# Nanobody variants against a phospholipid transport protein

The target was the phospholipid transport system transporter-binding protein from Xanthomonadales.

Target sequence: MSEVGTRIERVDAGRVRLGGRLGFHEAAAMAGRWRDFAADGGEIELDISGLQQVDSATLAVLLDWAARLRRAGGRLRLRGVPAGLVALAHLSDTEGLLGLEPSRGA

Starting nanobody, numbered sequentially along the chain: EVQLVESGGRLVRTGGSLRLSCAASGFTISNYGMGWFRQAPGKEREVVAAITSRNNKPWHADSVKGRFTISRDNAKNTVYLQMNSLKPEDTAVYYCAAMVYNRRGFVITEYWGQGTQVTVSS

Predicted structure:
């Protein structure tokens, strides 16, 4: 049973990196973790380039975190967003909620 | 009963063309983003193309840009994938999906089809 789950690494003040999986099995455990970020205040840069599989559960967790951080006076900024997640955000019309670039902006 | 039923997948030669259809029943696609995904043997499922509900804005993966075109016909409750200049690496099961985000509950509602096999021979 080598389920890796979601790894969280604080890179420095205001910068966090995720690794592993953030899917259906991890979502409940990870939902409350936005509070770890909110304790720093301000803008939190979250690098998700290390996530191995992304799906709609991944997207839902990130949307929840972005909304909760915003309500707490902070802001979530994503880095290293996999193309698959960008596509899911496009499919669900949530690109703007995550601050992702529209596909036409080339 | 909500269903998405893909059709049109078959064996086709390299360089050929194929049009996939996805007929929806039990809901209307006009309020949903619609997409095509594919899964090749031994590979993870990947998004191929998507089209938004509100302004019909298409998105295509880089690997298929210029070759594949997603479209929807809300009157027929159907979404399409026109596939041109097919290559052996396009061989996969193609899945249709519908998605919409509910902001009140932070919930993504999603429906998936059963898939249709596309095989591109050399």
């Amino acid at each position: 049973m080598s389920e890796v789950g979601t790894r969280i690494e604080r890179v420095d003040a205001g910068r966090v990196r995720l690794g592993g999986r953030l899917g259906f099995h991890e979502a409940a455990a990870m939902a409350g973790r936005w509070r770890d970020f909110a304790a720093d205040g301000g803008e939190i840069e979250l690098d998700i380039s290390g996530l191995q599989q992304v799906d709609s559960a991944t997207l839902a967790v990130l949307l929840d975190w972005a909304a909760r951080l915003r309500r707490a006076g902070g802001r979530l900024r994503l880095r290293g967003v996999p193309a698959g997640l960008v596509a899911l955000a496009h499919l669900s019309d949530t690109e703007g909620l995550l601050g992702l670039e529209p596909s036409r902006g080339a | 009963e909500v269903q998405l039923v893909e059709s049109g997948g078959r064996l086709v030669r390299t360089g050929g063309s194929l049009r996939l259809s996805c007929a929806a029943s039990g809901f209307t696609i006009s309020n949903y983003g619609m997409g095509w995904f594919r899964q090749a043997p031994g590979k993870e499922r990947e998004v191929v193309a998507a089209i938004t509900s509100r302004n019909n804005k298409p998105w295509h993966a880089d690997s298929v840009k210029g070759r594949f075109t997603i479209s929807r016909d809300n009157a027929k409750n159907t979404v399409y994938l026109q596939m041109n200049s097919l290559k052996p690496e396009d061989t996969a099961v193609y899945y249709c999906a519908a998605m919409v985000y509910n902001r009140r509950g932070f919930v993504i509602t999603e429906y998936w089809g059963q898939g249709t096999q596309v095989t591109v021979s050399s």

All structures and binding outcomes described here were computed, and none was measured.

## CDR2 against target A87 and H90

The first design carried W59I in CDR2, and its predicted engagement of the target waned sharply. In the starting nanobody, W59 lay against A87 and H90 on a target helix, whereas the variant could not be placed with confidence. Isoleucine is also hydrophobic, so the missing feature was probably the broad, flat indole ring, which can cover an alanine and a histidine at once. The starting nanobody remained the parent, the best design so far and the basis for the next edit.

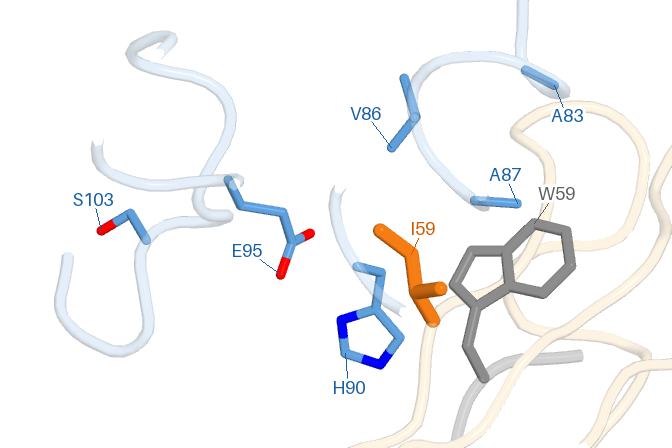
W59I, with the old side chain in gray, the new one in orange, and target residues including A87 and H90 in blue. Here and below, any dashes link polar atoms that lie close in one sampled model; a bond that most other predictions lack is treated as absent in the text.

The T52H/W59S variant's predicted affinity decreased greatly. Both original side chains had rested on target H90, and no reliable complex emerged without them. Losing the tryptophan may have been enough, so the effect of H52 could not be judged.

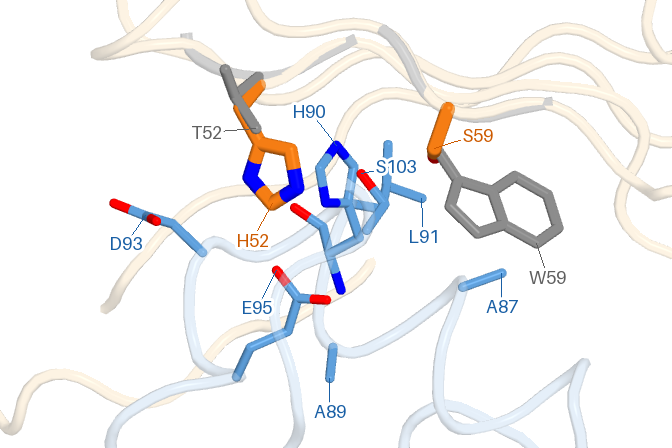
T52H/W59S laid onto the parent's pose, near target A87, H90 and D93.

## CDR1 and CDR3 along the target helices

Upon G33Y/F106M, the complex was predicted to form far less readily. Binder G33 in CDR1 had only grazed target L91, while F106 in CDR3 had leaned on target D64 and A67. The variant had no dependable binding geometry, and either the added bulk at 33 or the changed side chain at 106 could have contributed.

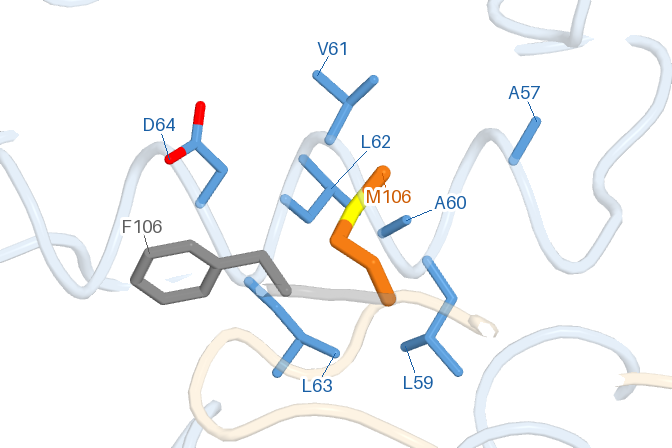
F106M laid onto the parent's pose, near target A60, L63 and D64.

Modelled engagement by the E110N variant fell steeply. Binder E110 had made a hydrogen bond to target S56, and the variant's placement was uncertain. Asparagine can also form hydrogen bonds, but it is shorter and neutral, which suggested that glutamate's reach or charge mattered.

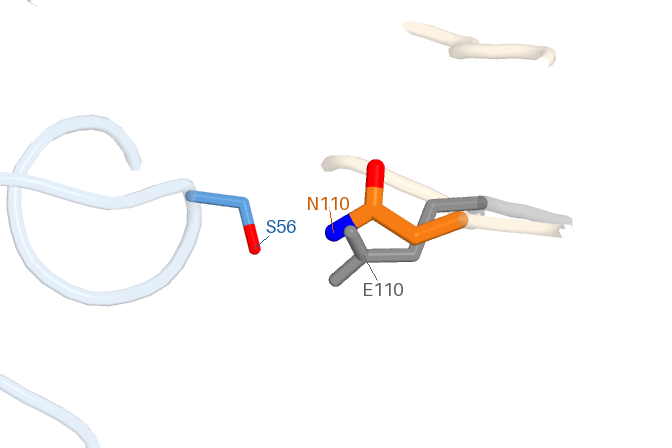
E110N superimposed on the parent's pose, beside target S56.

The G33K/P58N variant's computed affinity was much lower than the parent's. Binder G33 and P58 had made only glancing contact with target L91 and H90, respectively, yet the variant found no convincing position. Glycine and proline both influence backbone shape, so either edit might have disturbed a loop.

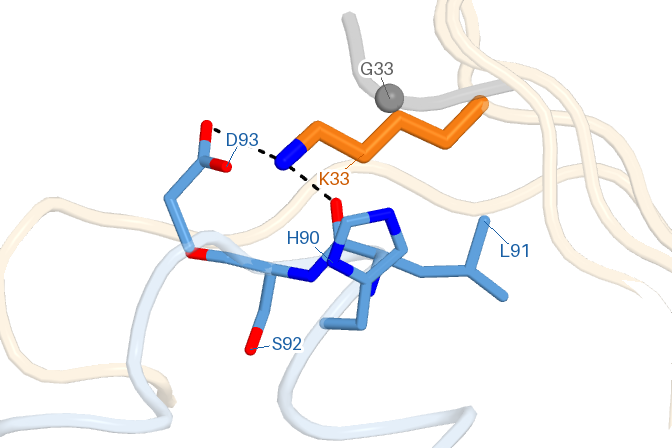
G33K beside target H90, L91, S92 and D93.

With M99W, the modelled complex formed much less readily. Binder M99 in CDR3 had nestled against target L88 and L91, and no trustworthy arrangement was obtained with tryptophan. A flexible methionine can bend around neighbouring leucines, whereas the large, rigid ring probably did not fit.

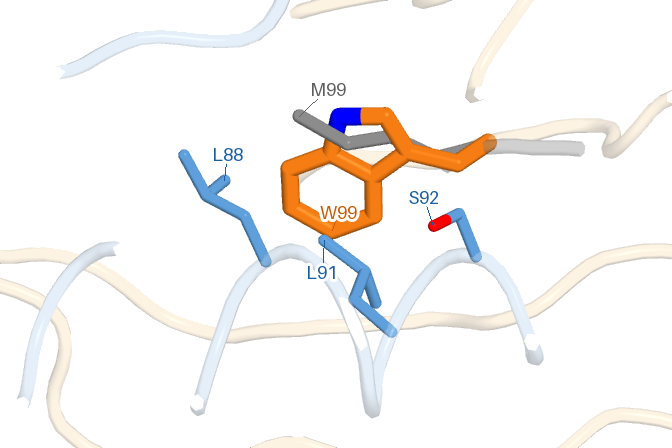
M99W laid onto the parent's pose, with target L88, L91 and S92.

Predicted engagement by the Y101W variant weakened. Binder Y101 had covered a mostly nonpolar patch of target L63, T94 and L97, and the variant's contacts could not be assigned reliably. Tryptophan kept the aromatic character, so its size or shape was the likely difficulty.

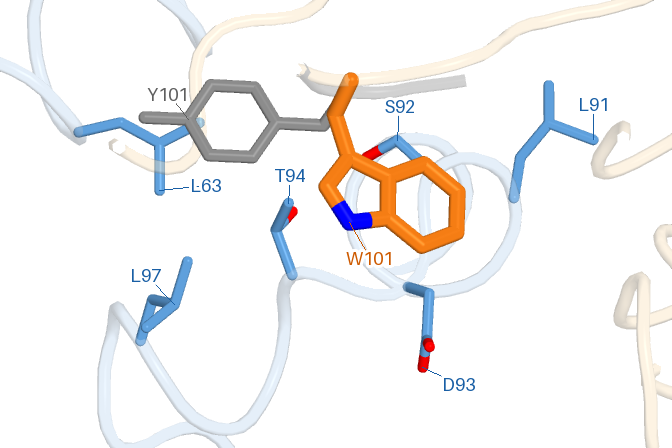
Y101W superimposed on the parent's pose, near target L63, T94 and L97.

With G33K alone, predicted affinity dropped sharply. The light touch of binder G33 on target L91 gave way to an uncertain complex, showing that lysine was harmful even without P58N. The glycine probably left room for the target to approach, room that a long, charged side chain would fill. The parent was still the starting nanobody.

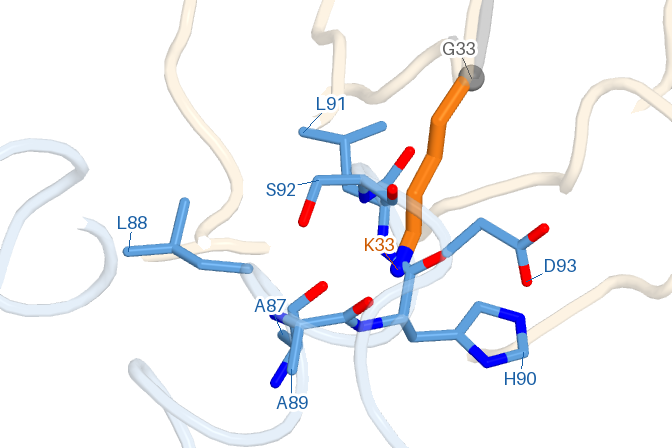
G33K laid onto the parent's pose, alongside target residues A87 to D93.

## The edges of the interface

Upon S53R/F106G, the complex was predicted to form more readily, and this design became the parent. Binder S53 in CDR2 had lacked a steady partner, but R53 formed a salt bridge with D93 in a target loop. Arginine has both the length and the positive charge to pair with an aspartate beyond a serine's reach. Meanwhile, G106 gave up the phenylalanine's contacts with target D64 and A67. The salt bridge was a plausible source of the gain, although neither edit was tested alone.

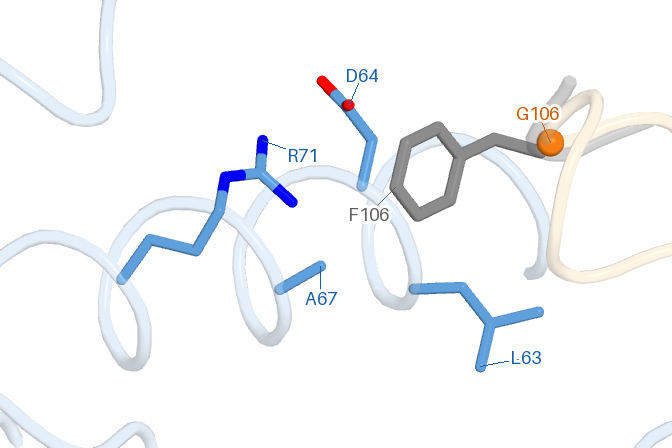
F106G with target L63, D64, A67 and R71.

Modelled engagement by the T52Y variant waned, and the edit was not kept. Like the threonine, Y52 rested on target H90, and it added a hydrogen bond to target E95. Binder G33 also gained a backbone-to-backbone hydrogen bond with target L91, and binder E44 a salt bridge with target R21. However, binder W59 lost its contact with target H90. The bulky tyrosine may have shifted the nanobody, trading useful packing for polar contacts of less value.

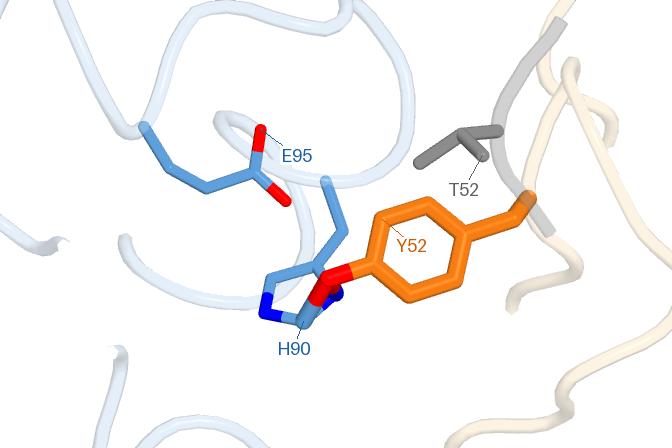
T52Y with target H90 and E95.

## Around target L91 and L59

The G35R variant's predicted affinity decreased greatly. Binder G35 in CDR1 had just brushed target L91, and with arginine there was no well-defined complex. As at position 33, a long, charged side chain probably had no room beside this leucine.

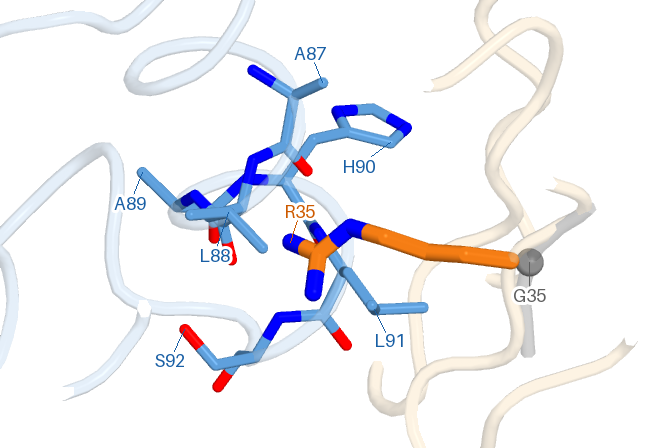
G35R laid onto the parent's pose, near target L88, L91 and S92.

Upon M99L, the modelled complex formed less readily. In this parent, M99 reached target L88, L91 and S92, while the leucine retained only L91. Together with M99W, this suggested that the site suited a long, slender, flexible chain, and that hydrophobicity alone was insufficient.

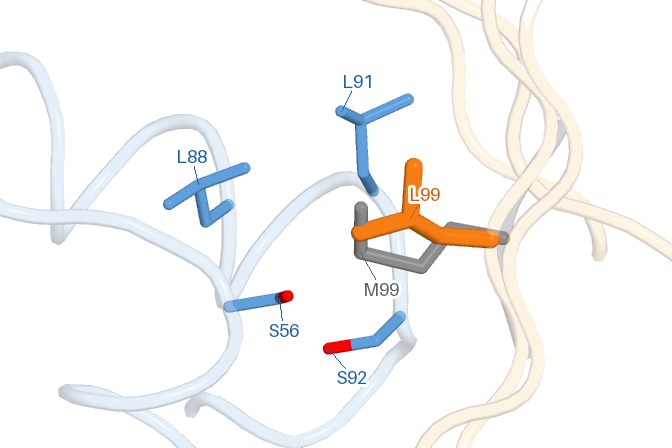
M99L with target S56, L88, L91 and S92.

Computed engagement by the I108Q variant declined steeply. Binder I108 in CDR3 had sat against S56, L59 and A60 on a target helix, and the variant could not be positioned reliably. Glutamine would bring an amide to a largely nonpolar surface, probably shedding water without gaining enough hydrogen bonds in return.

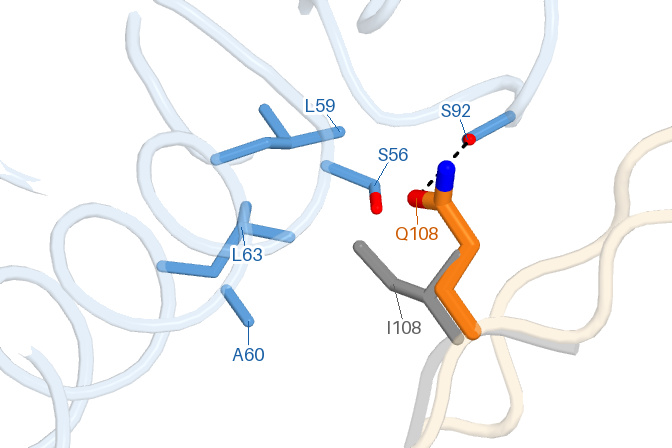
I108Q near target S56, L59 and A60.

The G33M variant's predicted affinity was far below the parent's. Where binder G33 had skimmed target L91, methionine left no credible binding arrangement. Since an uncharged, hydrophobic side chain fared poorly just as lysine had, the position seemed to need glycine's small size or backbone freedom.

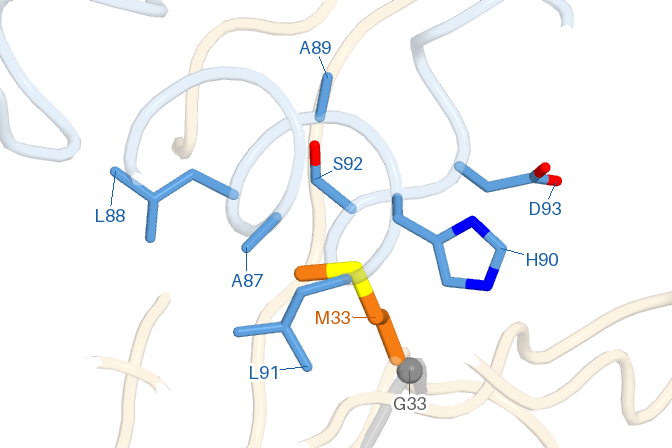
G33M superimposed on the parent's pose, near target H90, L91 and S92.

## Along the CDR3 loop

Upon G105T, the complex was predicted to form more readily, and the edit joined S53R/F106G in the parent. Neither glycine nor threonine at binder position 105 made a lasting contact with the target, so the contacts did not explain the gain. One possibility was that threonine restricted the loop to shapes suited to binding.

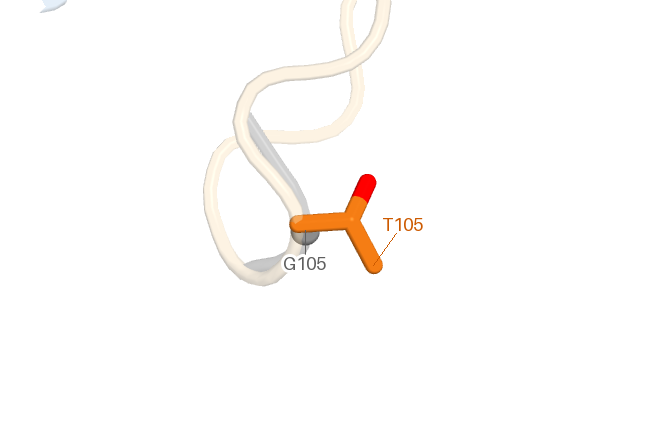
G105T, with no target residue close enough to be drawn.

Predicted engagement by the I108Y variant waned sharply. In this parent, I108 lay on target L59 and A60. The tyrosine kept L59, lost A60 and touched target S56 and S92, while binder R103 gained a hydrogen bond to the backbone of target D93. These additions did not compensate. Taken with I108Q, the result pointed to a site that suited a compact, nonpolar side chain.

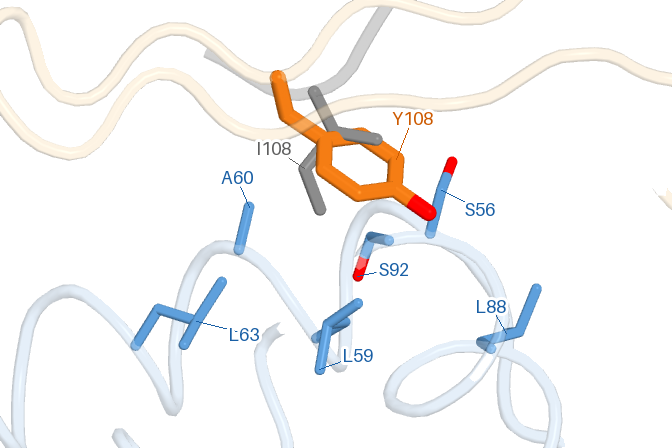
I108Y near target S56, L59, A60 and S92.

The Y101A/E110D variant's computed affinity decreased greatly. Binder Y101 had covered target L63, T94 and L97, but alanine made only marginal contact with target S92 and T94. Binder D110 scarcely reached target S56 and lost the hydrogen bond despite keeping the negative charge. Both edits shortened a contacting side chain, and their shares of the loss could not be separated.

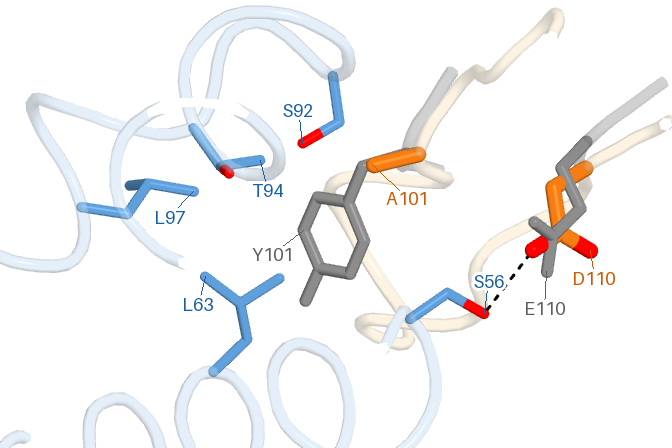
Y101A/E110D with target S56, L63, S92, T94 and L97.

## Around target H90 to L97

With T52N, the modelled complex formed more readily, and this design became the parent. Binder N52 kept the threonine's contact with target H90, and also lay against target D93 and hydrogen-bonded to it. Nearby, binder R54 exchanged its salt bridge with D93 for a hydrogen bond from its own backbone. The small amide probably supplied a donor for the aspartate without the crowding suspected for tyrosine.

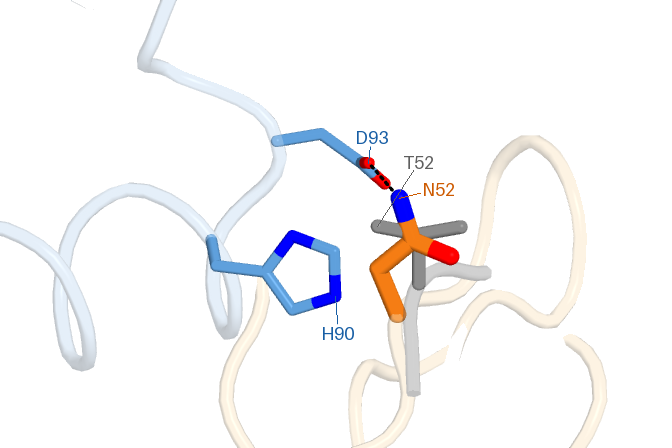
T52N with target H90 and D93.

Predicted engagement by the Y101F variant persisted about unchanged, and the parent was retained. Phenylalanine covered target L63, T94 and L97 as tyrosine had, although binder E44 no longer rested against target Q53. The ring therefore appeared to do the work at position 101, with little help from the hydroxyl.

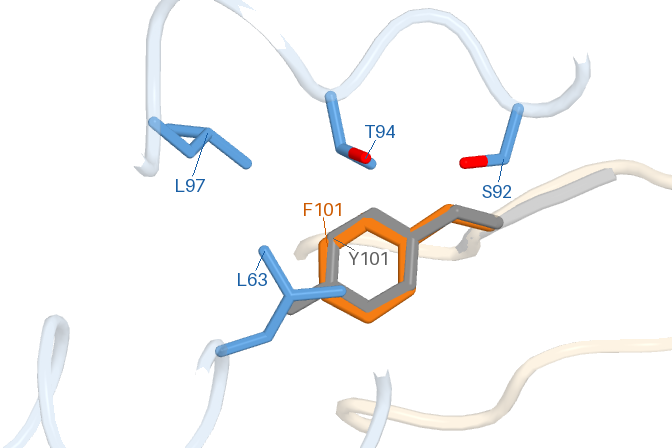
Y101F with target L63, S92, T94 and L97.

## What this target wants from a binder

The best design overall carried T52N/S53R/G105T/F106G. Its predicted binding was far better than that of the starting nanobody, and its interface was modelled with moderate confidence.

Final sequence: EVQLVESGGRLVRTGGSLRLSCAASGFTISNYGMGWFRQAPGKEREVVAAINRRNNKPWHADSVKGRFTISRDNAKNTVYLQMNSLKPEDTAVYYCAAMVYNRRTGVITEYWGQGTQVTVSS

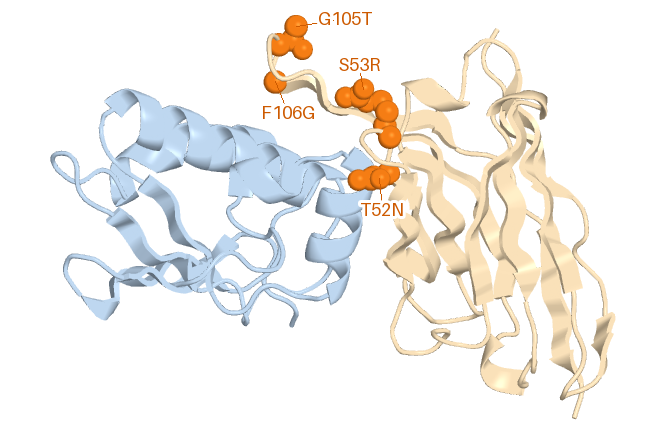
The whole final complex, with the target in pale blue, the binder in pale orange, and the side chains that differ from the start as orange spheres.

The predictions favored closely fitted hydrophobic side chains over the target's helices. On the binder, these were a broad tryptophan at 59 against target A87 and H90, a flexible methionine at 99 against target L91 and S92, a tyrosine or phenylalanine at 101 over target L63, T94 and L97, and a compact isoleucine at 108 against target L59 and A60. Binder F37, V47 and A50 added packing around target A87, L88 and L91, but were never varied.

Around this core, the predictions favored polar groups with suitable reach. Binder E110 hydrogen-bonded to target S56, while N52, R53 and the R54 backbone gathered around target D93, offering hydrogen bond donors and a positive charge. Threonine was preferred to glycine at binder position 105 despite having no steady contact, and the best design did without an aromatic ring at 106.

The predictions disfavored long side chains in place of binder G33 and G35, next to target L91. They also argued against added bulk at binder positions 99, 101 and 108, tyrosine at 52, a polar side chain at 108, loss of the ring at 59, and shorter side chains at 99 and 110.